# Designing a Minibinder Against the Phytochrome-Like Protein Cph2

A phenylalanine on a strand, flanked by helices bearing both greasy and polar side chains, was the landmark of this site on the phytochrome-like protein Cph2 from Pseudoalteromonas. The binder was a 64-residue minibinder with two helices. All structures and changes in binding came from computation, not experiment.

The target sequence, possibly a single domain: MIFSFQNASFRDTETGLYNQAYFMEIFNREWHRLIRDNDSLSILLFNPHIRTSSETEKAKLIQVGNILTEQTLRSTDITCRFNEHCFAMGLFGLDTEGTKVIVTRIQNALLEQEKLGLLHCNLSIGAVNVKPELTIEPGAIFEKTITALHYAEQNGVNAYQLETYTIH

The starting binder: MSLENLTPRERETLERYSRKAEEMQREVEKAQELFRELRERGGDVSDYDLMAYLFKIMLEILSR

In silico complex, binder last:
Amino acid sequence: MIFSFQNASFRDTETGLYNQAYFMEIFNREWHRLIRDNDSLSILLFNPHIRTSSETEKAKLIQVGNILTEQTLRSTDITCRFNEHCFAMGLFGLDTEGTKVIVTRIQNALLEQEKLGLLHCNLSIGAVNVKPELTIEPGAIFEKTITALHYAEQNGVNAYQLETYTIH
Amino acid sequence: MSLENLTPRERETLERYSRKAEEMQREVEKAQELFRELRERGGDVSDYDLMAYLFKIMLEILSR
């Protein structure tokens, strides 16, 4: 039996979620597939505004990551810890209305945790739905999603901004 | 299909996938250190600037 000593890791060790590299590989594969299938996807970015300076705050970040993952039931969907502060999610083969259902499900799950006194955070959500085409640069989708996240942060506690990307 | 029964093409695809993931992780680590140093020197670089940069470099790696 040969053990792999590859340095590649699919998982973030703190949360157990996928890491950003694995997320991006799945995104790239699905982007090209959905061009062929003439179908759409959504990219979501989440900022729970949790600093990881203490074990208590790390536990809250882990809770948020688990809640996000639990709200996606499709095998093609992926959630990752993108960086120290933010999560990213890919919803593949889903339109804008389906994306809104997922966003609402996430918000309701967090509201229920708050009502039970189990988790208290301000979750900002930026989301973009797009039908991939050869003429669309994927980088533009991520830039627009970052802008949507920033806009949501300016518009209140637990706000979201969901946009449909279109080309002239 | 089990991992033990992968075709040579399927195995090559998984190995290439892992190599790009390793490259992206290394470049992400380098970028995060660069942005930390810029902030320590008084640079006004936001977390969103870093995030946009990370997406850009990972997409470049994936395009090769």
């Amino acid at each position: 039996m040969i053990f792999s000593f590859q340095n590649a890791s699919f998982r973030d060790t703190e949360t157990g979620l996928y890491n950003q590299a694995y997320f991006m590989e799945i995104f790239n594969r699905e982007w090209h597939r959905l061009i062929r299938d003439n179908d759409s996807l959504s990219i979501l970015l989440f900022n729970p505004h949790i600093r990881t300076s203490s074990e208590t705050e790390k536990a809250k970040l882990i809770q948020v990551g688990n809640i996000l993952t639990e709200q996606t039931l499709r095998s093609t969907d992926i959630t990752c810890r993108f960086n120290e502060h933010c999560f990213a999610m890919g919803l593949f083969g889903l339109d804008t209305e389906g994306t809104k259902v997922i966003v609402t499900r996430i918000q309701n799950a967090l509201l229920e945790q708050e009502k039970l006194g189990l988790l208290h955070c301000n979750l900002s959500i930026g989301a973009v739905n797009v039908k991939p085409e050869l003429t669309i640069e994927p980088g533009a989708i991520f830039e627009k999603t970052i802008t949507a996240l920033h806009y949501a942060e300016q518009n209140g506690v637990n706000a979201y901004q969901l946009e449909t990307y279109t080309i002239h | 299909m089990s991992l033990e029964n992968l075709t040579p093409r399927e195995r090559e695809t998984l190995e290439r996938y892992s190599r790009k993931a390793e490259e992206m992780q290394r470049e992400v680590e380098k970028a995060q250190e660069l942005f930390r140093e810029l902030r320590e020197r008084g640079g006004d670089v936001s977390d969103y600037d870093l995030m946009a940069y990370l997406f850009k470099i990972m997409l470049e790696i994936l395009s090769r």

Each round mutated the running best, initially the starting binder, and was judged against it. Mutated positions always belonged to the binder, and their contact partners to the target.

## Round 1: M to L at position 58

M58, in the second helix, rested against target Q20, M24 and F82. Its mutation to leucine was flagged as a predicted loss of affinity and was dropped.

L58 kept Q20 and M24 but lost F82, and the binder's first helix gave up contacts with target E25. The shorter, branched side chain may have fitted less easily in this design.

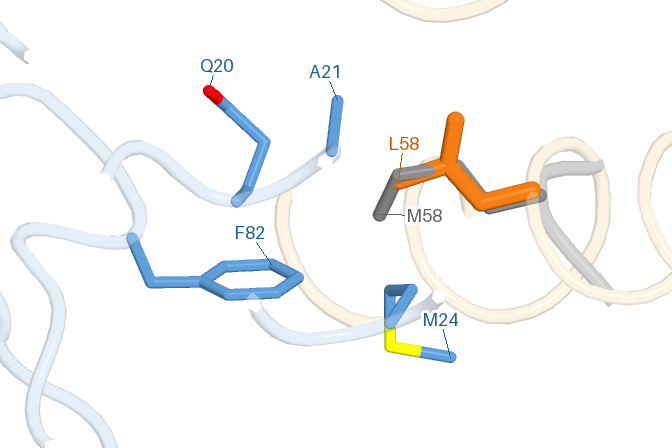
M to L at position 58 with target Q20, M24 and F82, showing the old side chain in gray, the new in orange and the target in blue. Dashes in these pictures mark polar contacts in a single prediction; some don't hold up in repeat predictions, and the text doesn't count them.

## Round 2: Y to F at position 48

Y48, early in the second helix, lay against target I146, L149, H150 and E153 and hydrogen-bonded to E153. With phenylalanine, predicted binding moved sharply downward, and the starting binder stayed.

No reliable placement emerged for the variant. Only a hydroxyl had been removed, suggesting that this partly polar patch needed a hydrogen-bonding partner.

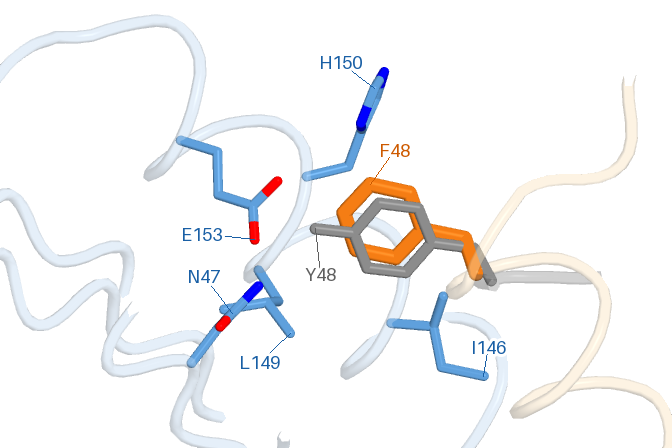
Y to F at position 48, with target I146, L149, H150 and E153.

## Round 3: K to R at position 20

K20, in the first helix, only grazed target E25. Introduced here, arginine was a predicted improvement for binding, and the variant became the running best.

R20 formed a salt bridge with E25, and binder Y48 gained a hydrogen bond to target H150, although two other contacts lapsed. Arginine's long reach and broad guanidinium group probably engaged the carboxylate better than lysine had.

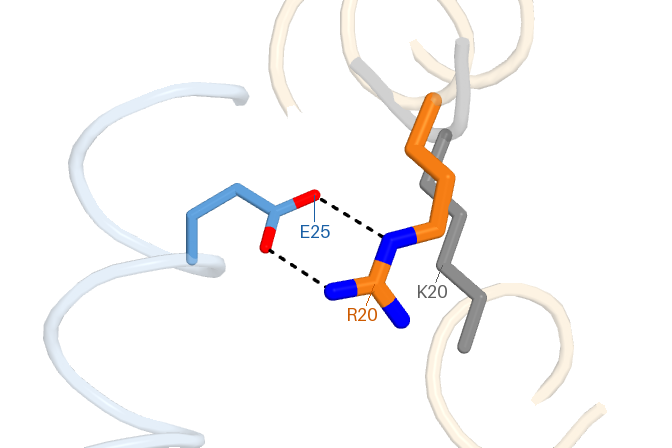
K to R at position 20, with target E25.

## Round 4: L to Q at position 62

L62, near the end of the second helix, touched target M24, E25 and N28. The glutamine variant was predicted to bind about as strongly as the running best and was not kept.

Q62 still leaned on target M24 and hydrogen-bonded to its backbone. That bond may have offset the lost packing.

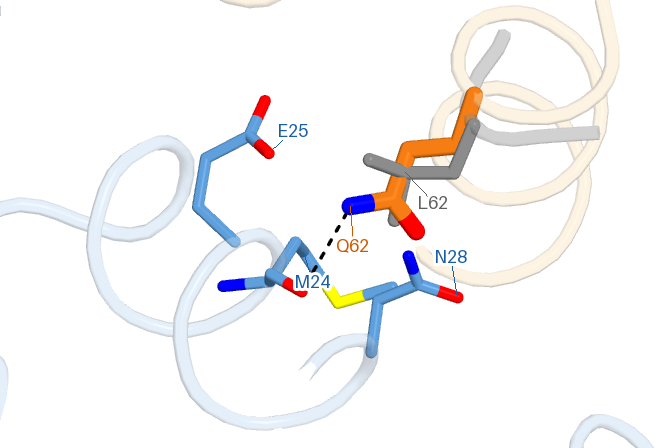
L to Q at position 62, with target M24, E25 and N28.

## Round 5: S to Y at position 18, F to W at position 55

S18, in the first helix, hydrogen-bonded to target N7. F55, in the second, sat among target M24, L45, F82, F142 and I146. The pair of mutations was flagged as a predicted affinity loss and discarded.

Y18 kept the hydrogen bond and added packing against N7 and F10, while W55 retained all five partners. The contacts did not explain the loss; either larger ring might have crowded the interface.

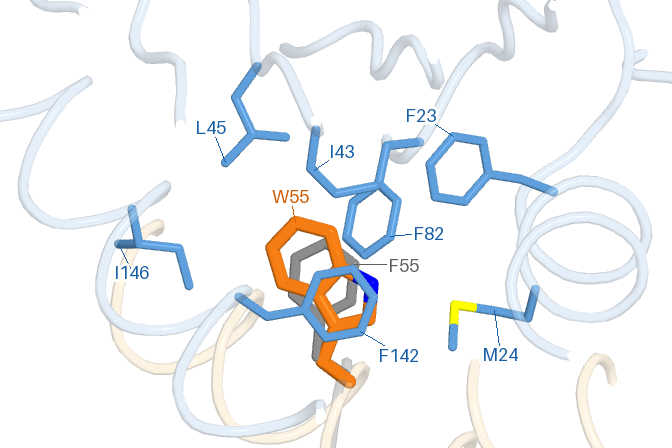
F to W at position 55, with target M24, L45, F82, F142 and I146.

## Round 6: Y to H at position 17, Y to Q at position 48

Y17, in the first helix, lay against target F10 and E25. Y48 touched I146 and hydrogen-bonded to H150 and E153. Predicted binding showed no clear movement, so the running best stood.

H17 only brushed E25, while Q48 kept I146 and the bond to H150. Set beside round 2, this suggested that hydrogen bonding mattered more than a ring at position 48.

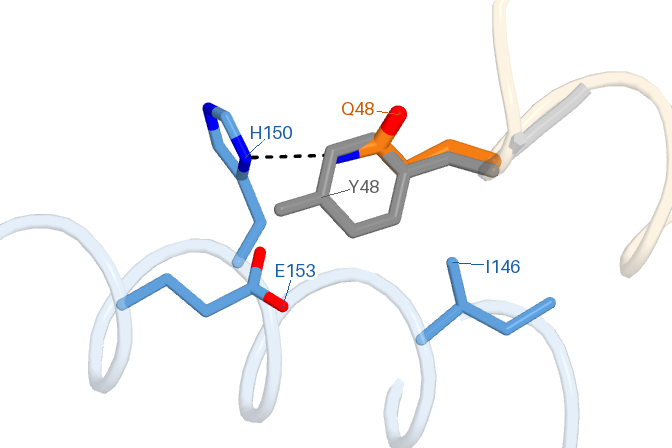
Y to Q at position 48, with target I146, H150 and E153.

## Round 7: Q to E at position 25, L to G at position 62

Binder Q25, in the first helix, lightly touched target S9, N19 and A21, and L62 covered target M24, E25 and N28. Together, the mutations were a large predicted setback and were rejected.

The binder shifted and lost several first-helix contacts. The new glutamate grazed S9 and N19, and G62 merely skimmed N28. Glycine removes packing and destabilizes helices, but the added charge could also have been responsible.

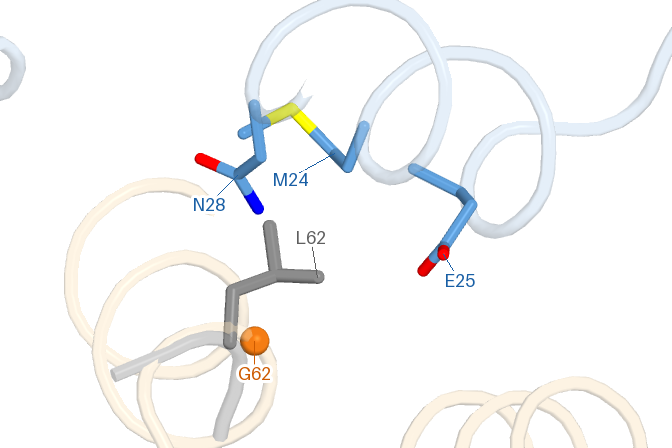
L to G at position 62, with target M24, E25 and N28.

## Round 8: L to F at position 59, L to K at position 62

L59, in the second helix, nestled against target M24, P138 and F142, next to L62 on target M24, E25 and N28. The variant was predicted to bind far less strongly than the running best, which remained.

The complex could not be modelled with confidence. A ring may have overfilled the space at 59, or lysine may have suited 62 poorly; the two effects were not separated.

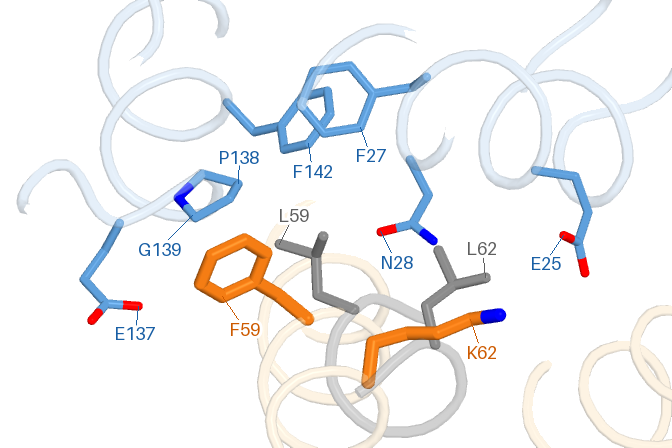
L to F at position 59 and L to K at position 62, laid onto the earlier pose, with target E25, N28, P138 and F142.

## Round 9: S to V at position 18, M to L at position 51

S18 hydrogen-bonded to target N7, and M51, in the second helix, touched target F82, C86 and I146. This pair was flagged as a predicted affinity gain and joined R20 in a new running best.

V18 only grazed S9 and F10, L51 kept F82 and I146, and binder Y48 lost its bond to H150. Fewer contacts did not explain a gain. Leucine, being less flexible than methionine, may have cost less to hold in place, but neither mutation was tested alone.

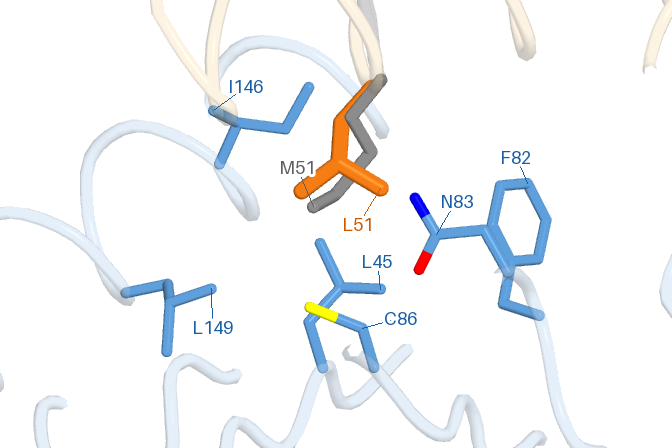
M to L at position 51, with target F82, C86 and I146.

## Round 10: F to I at position 55, L to A at position 62

F55 filled its five-residue hydrophobic pocket, and L62 touched target M24 and N28. Predicted binding went steeply downward, and both mutations were dropped.

I55 lost target M24 and L45, and A62 made only a backbone hydrogen bond to N28. Binder L54 also left F82. Shrinking both side chains probably left the interface underpacked.

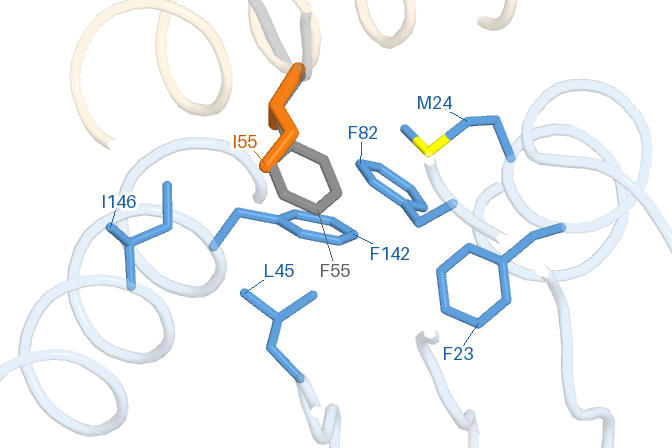
F to I at position 55, with target M24, L45, F82, F142 and I146.

## Round 11: L to E at position 3

L3, in the binder's opening loop, made glancing contact with target F3. Glutamate was a neutral change for predicted binding and was not adopted.

E3 hydrogen-bonded to target N7, and binder L6 settled against F3. Such exposed contacts on a loop probably added little.

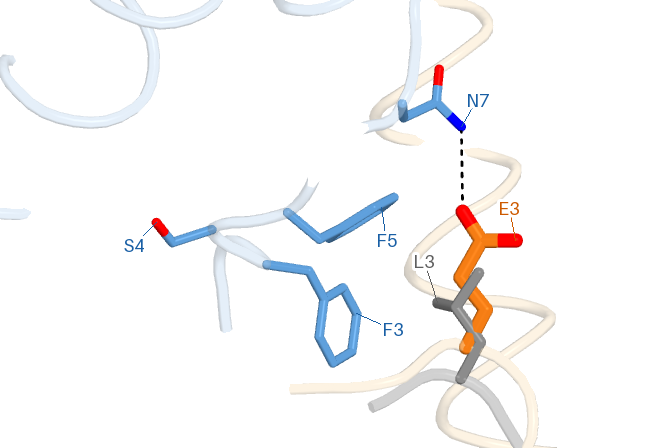
L to E at position 3, with target F3 and N7.

## Round 12: L to E at position 3, T to Y at position 13

L3 again started beside target F3, while T13, in the first helix, had no lasting partner. The variant was expected to bind about as well as the running best, which stayed.

This time E3 only brushed N7, and Y13 found no partner. Both positions appeared peripheral.

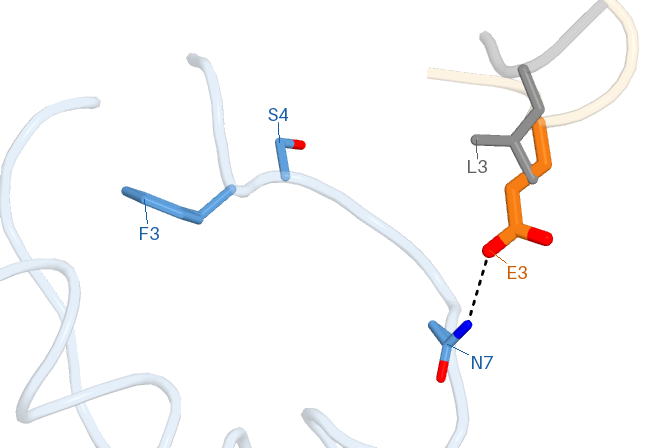
L to E at position 3, with target F3, S4 and N7.

## Round 13: T to Y at position 13, M to L at position 58

T13 made no steady contact, and M58 rested against target Q20, M24 and F82. The pair was flagged as leaving predicted affinity essentially unchanged and was not kept.

Y13 stayed unengaged, but L58 held all three partners, including the F82 it had lost in round 1. Leucine's fit apparently depended on the surrounding design, which now included L51.

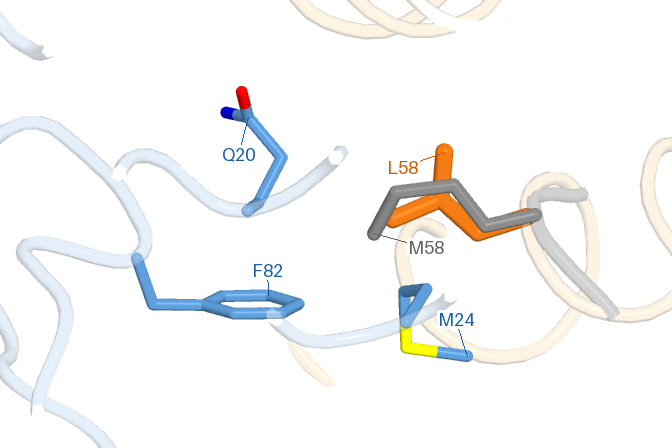
M to L at position 58, with target Q20, M24 and F82.

## Round 14: F to L at position 55

F55, with its partners M24, L45, F82, F142 and I146, was now mutated alone. The predicted direction for binding was downward, so phenylalanine stayed.

L55 no longer reached target L45, and binder L54 lost F82, as with isoleucine in round 10. The phenyl ring probably filled the pocket more completely.

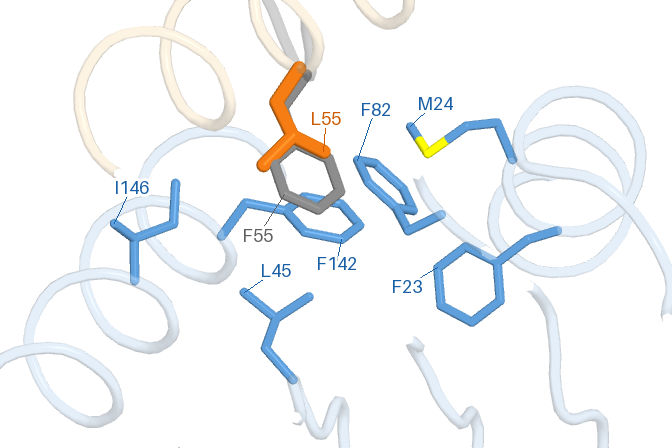
F to L at position 55, with target M24, L45, F82, F142 and I146.

## Round 15: N to D at position 5

N5, in the opening loop, had no regular contact with the target. Aspartate was predicted to be neutral for binding and was passed over.

D5 made no steady contact either, so its charge presumably faced solvent.

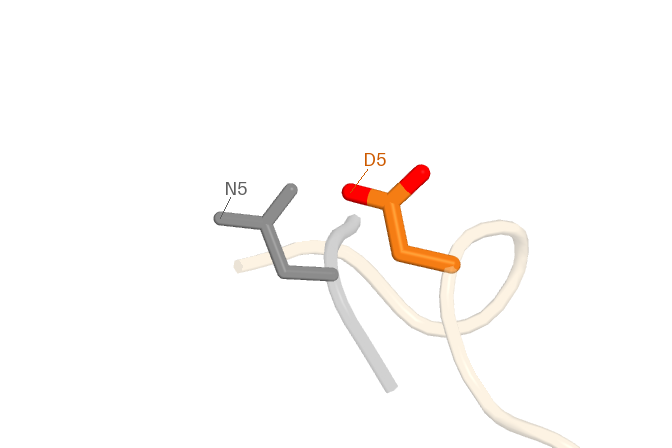
N to D at position 5, with no target residue near enough to draw.

## Round 16: V to L at position 28

V28, in the first helix, leaned on target Q20. The leucine variant was predicted to match the running best and did not replace it.

L28 also reached N83, and new hydrogen bonds appeared nearby, but binder M58 lost target F82. The gains and losses may have cancelled.

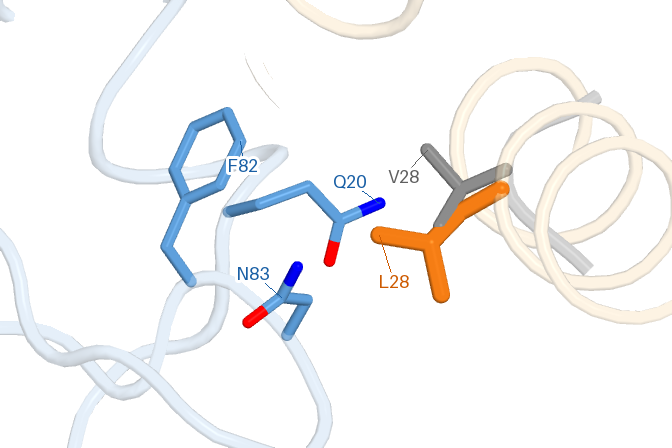
V to L at position 28, with target Q20, F82 and N83.

## Round 17: A to G at position 21

Binder A21, in the first helix, sat against target F10. Glycine was flagged as making little difference to predicted affinity and was not retained.

G21 only skimmed target F10 and A21, suggesting that the methyl group had contributed little.

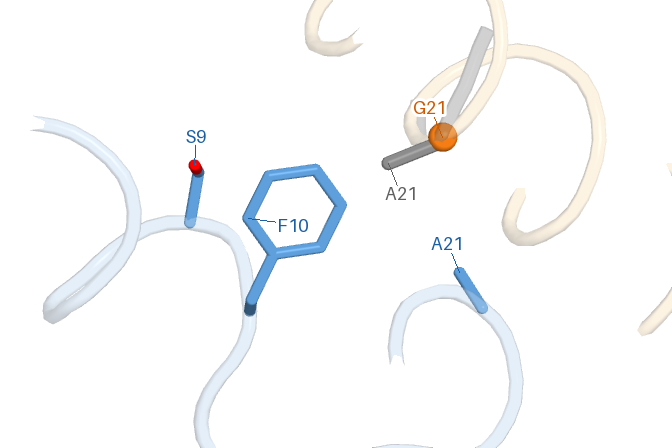
A to G at position 21, with target S9, F10 and A21.

## Round 18: L to E at position 3, S to T at position 46

L3 grazed target F3, and S46, in the loop between the helices, had no steady partner. Predicted binding stayed about level, and the running best stood.

Neither new side chain engaged the target consistently, which probably explained the indifference.

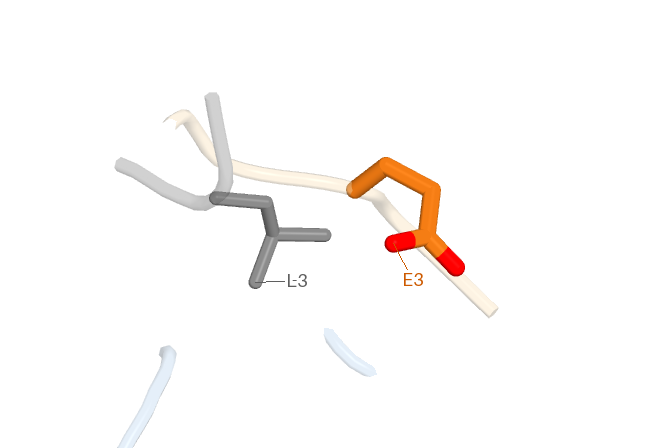
L to E at position 3, with the old binder laid onto the new pose and no target residue near enough to draw.

## The final design

The best design came from round 9 and carried K to R at position 20, S to V at position 18 and M to L at position 51. It was predicted to bind better than the start, with a confidently modelled interface.

The final sequence: MSLENLTPRERETLERYVRRAEEMQREVEKAQELFRELRERGGDVSDYDLLAYLFKIMLEILSR

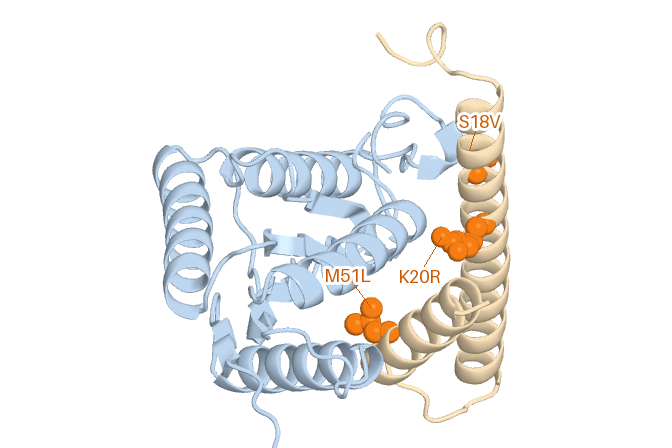
The final complex, with the target pale blue, the binder pale orange and the side chains that differ from the start as orange spheres.

## What this target wanted

The predictions favored a hydrophobic face on the second helix, centered on phenylalanine at 55 among target M24, L45, F82, F142 and I146. Leucines at 51, 54 and 59 and methionine at 58 surrounded it. Position 62 accepted leucine or glutamine, each long enough to rest against target M24.

Around this core, they favored a hydrogen-bonding side chain at 48, facing target H150 and E153, and arginine at 20, paired with target E25. Binder D47 also formed a salt bridge with target R51, though it was never mutated. Valine at 18 and leucine at 51 earned credit only jointly, while positions 3, 5, 13, 21, 28 and 46 tolerated the changes tried.

The clearest things to avoid were phenylalanine at 48 and a smaller side chain at 55. Tryptophan at 55, tyrosine at 18, glutamate at 25, phenylalanine at 59, and glycine, alanine or lysine at 62 were also suspect, although each lowered predicted binding only as part of a pair.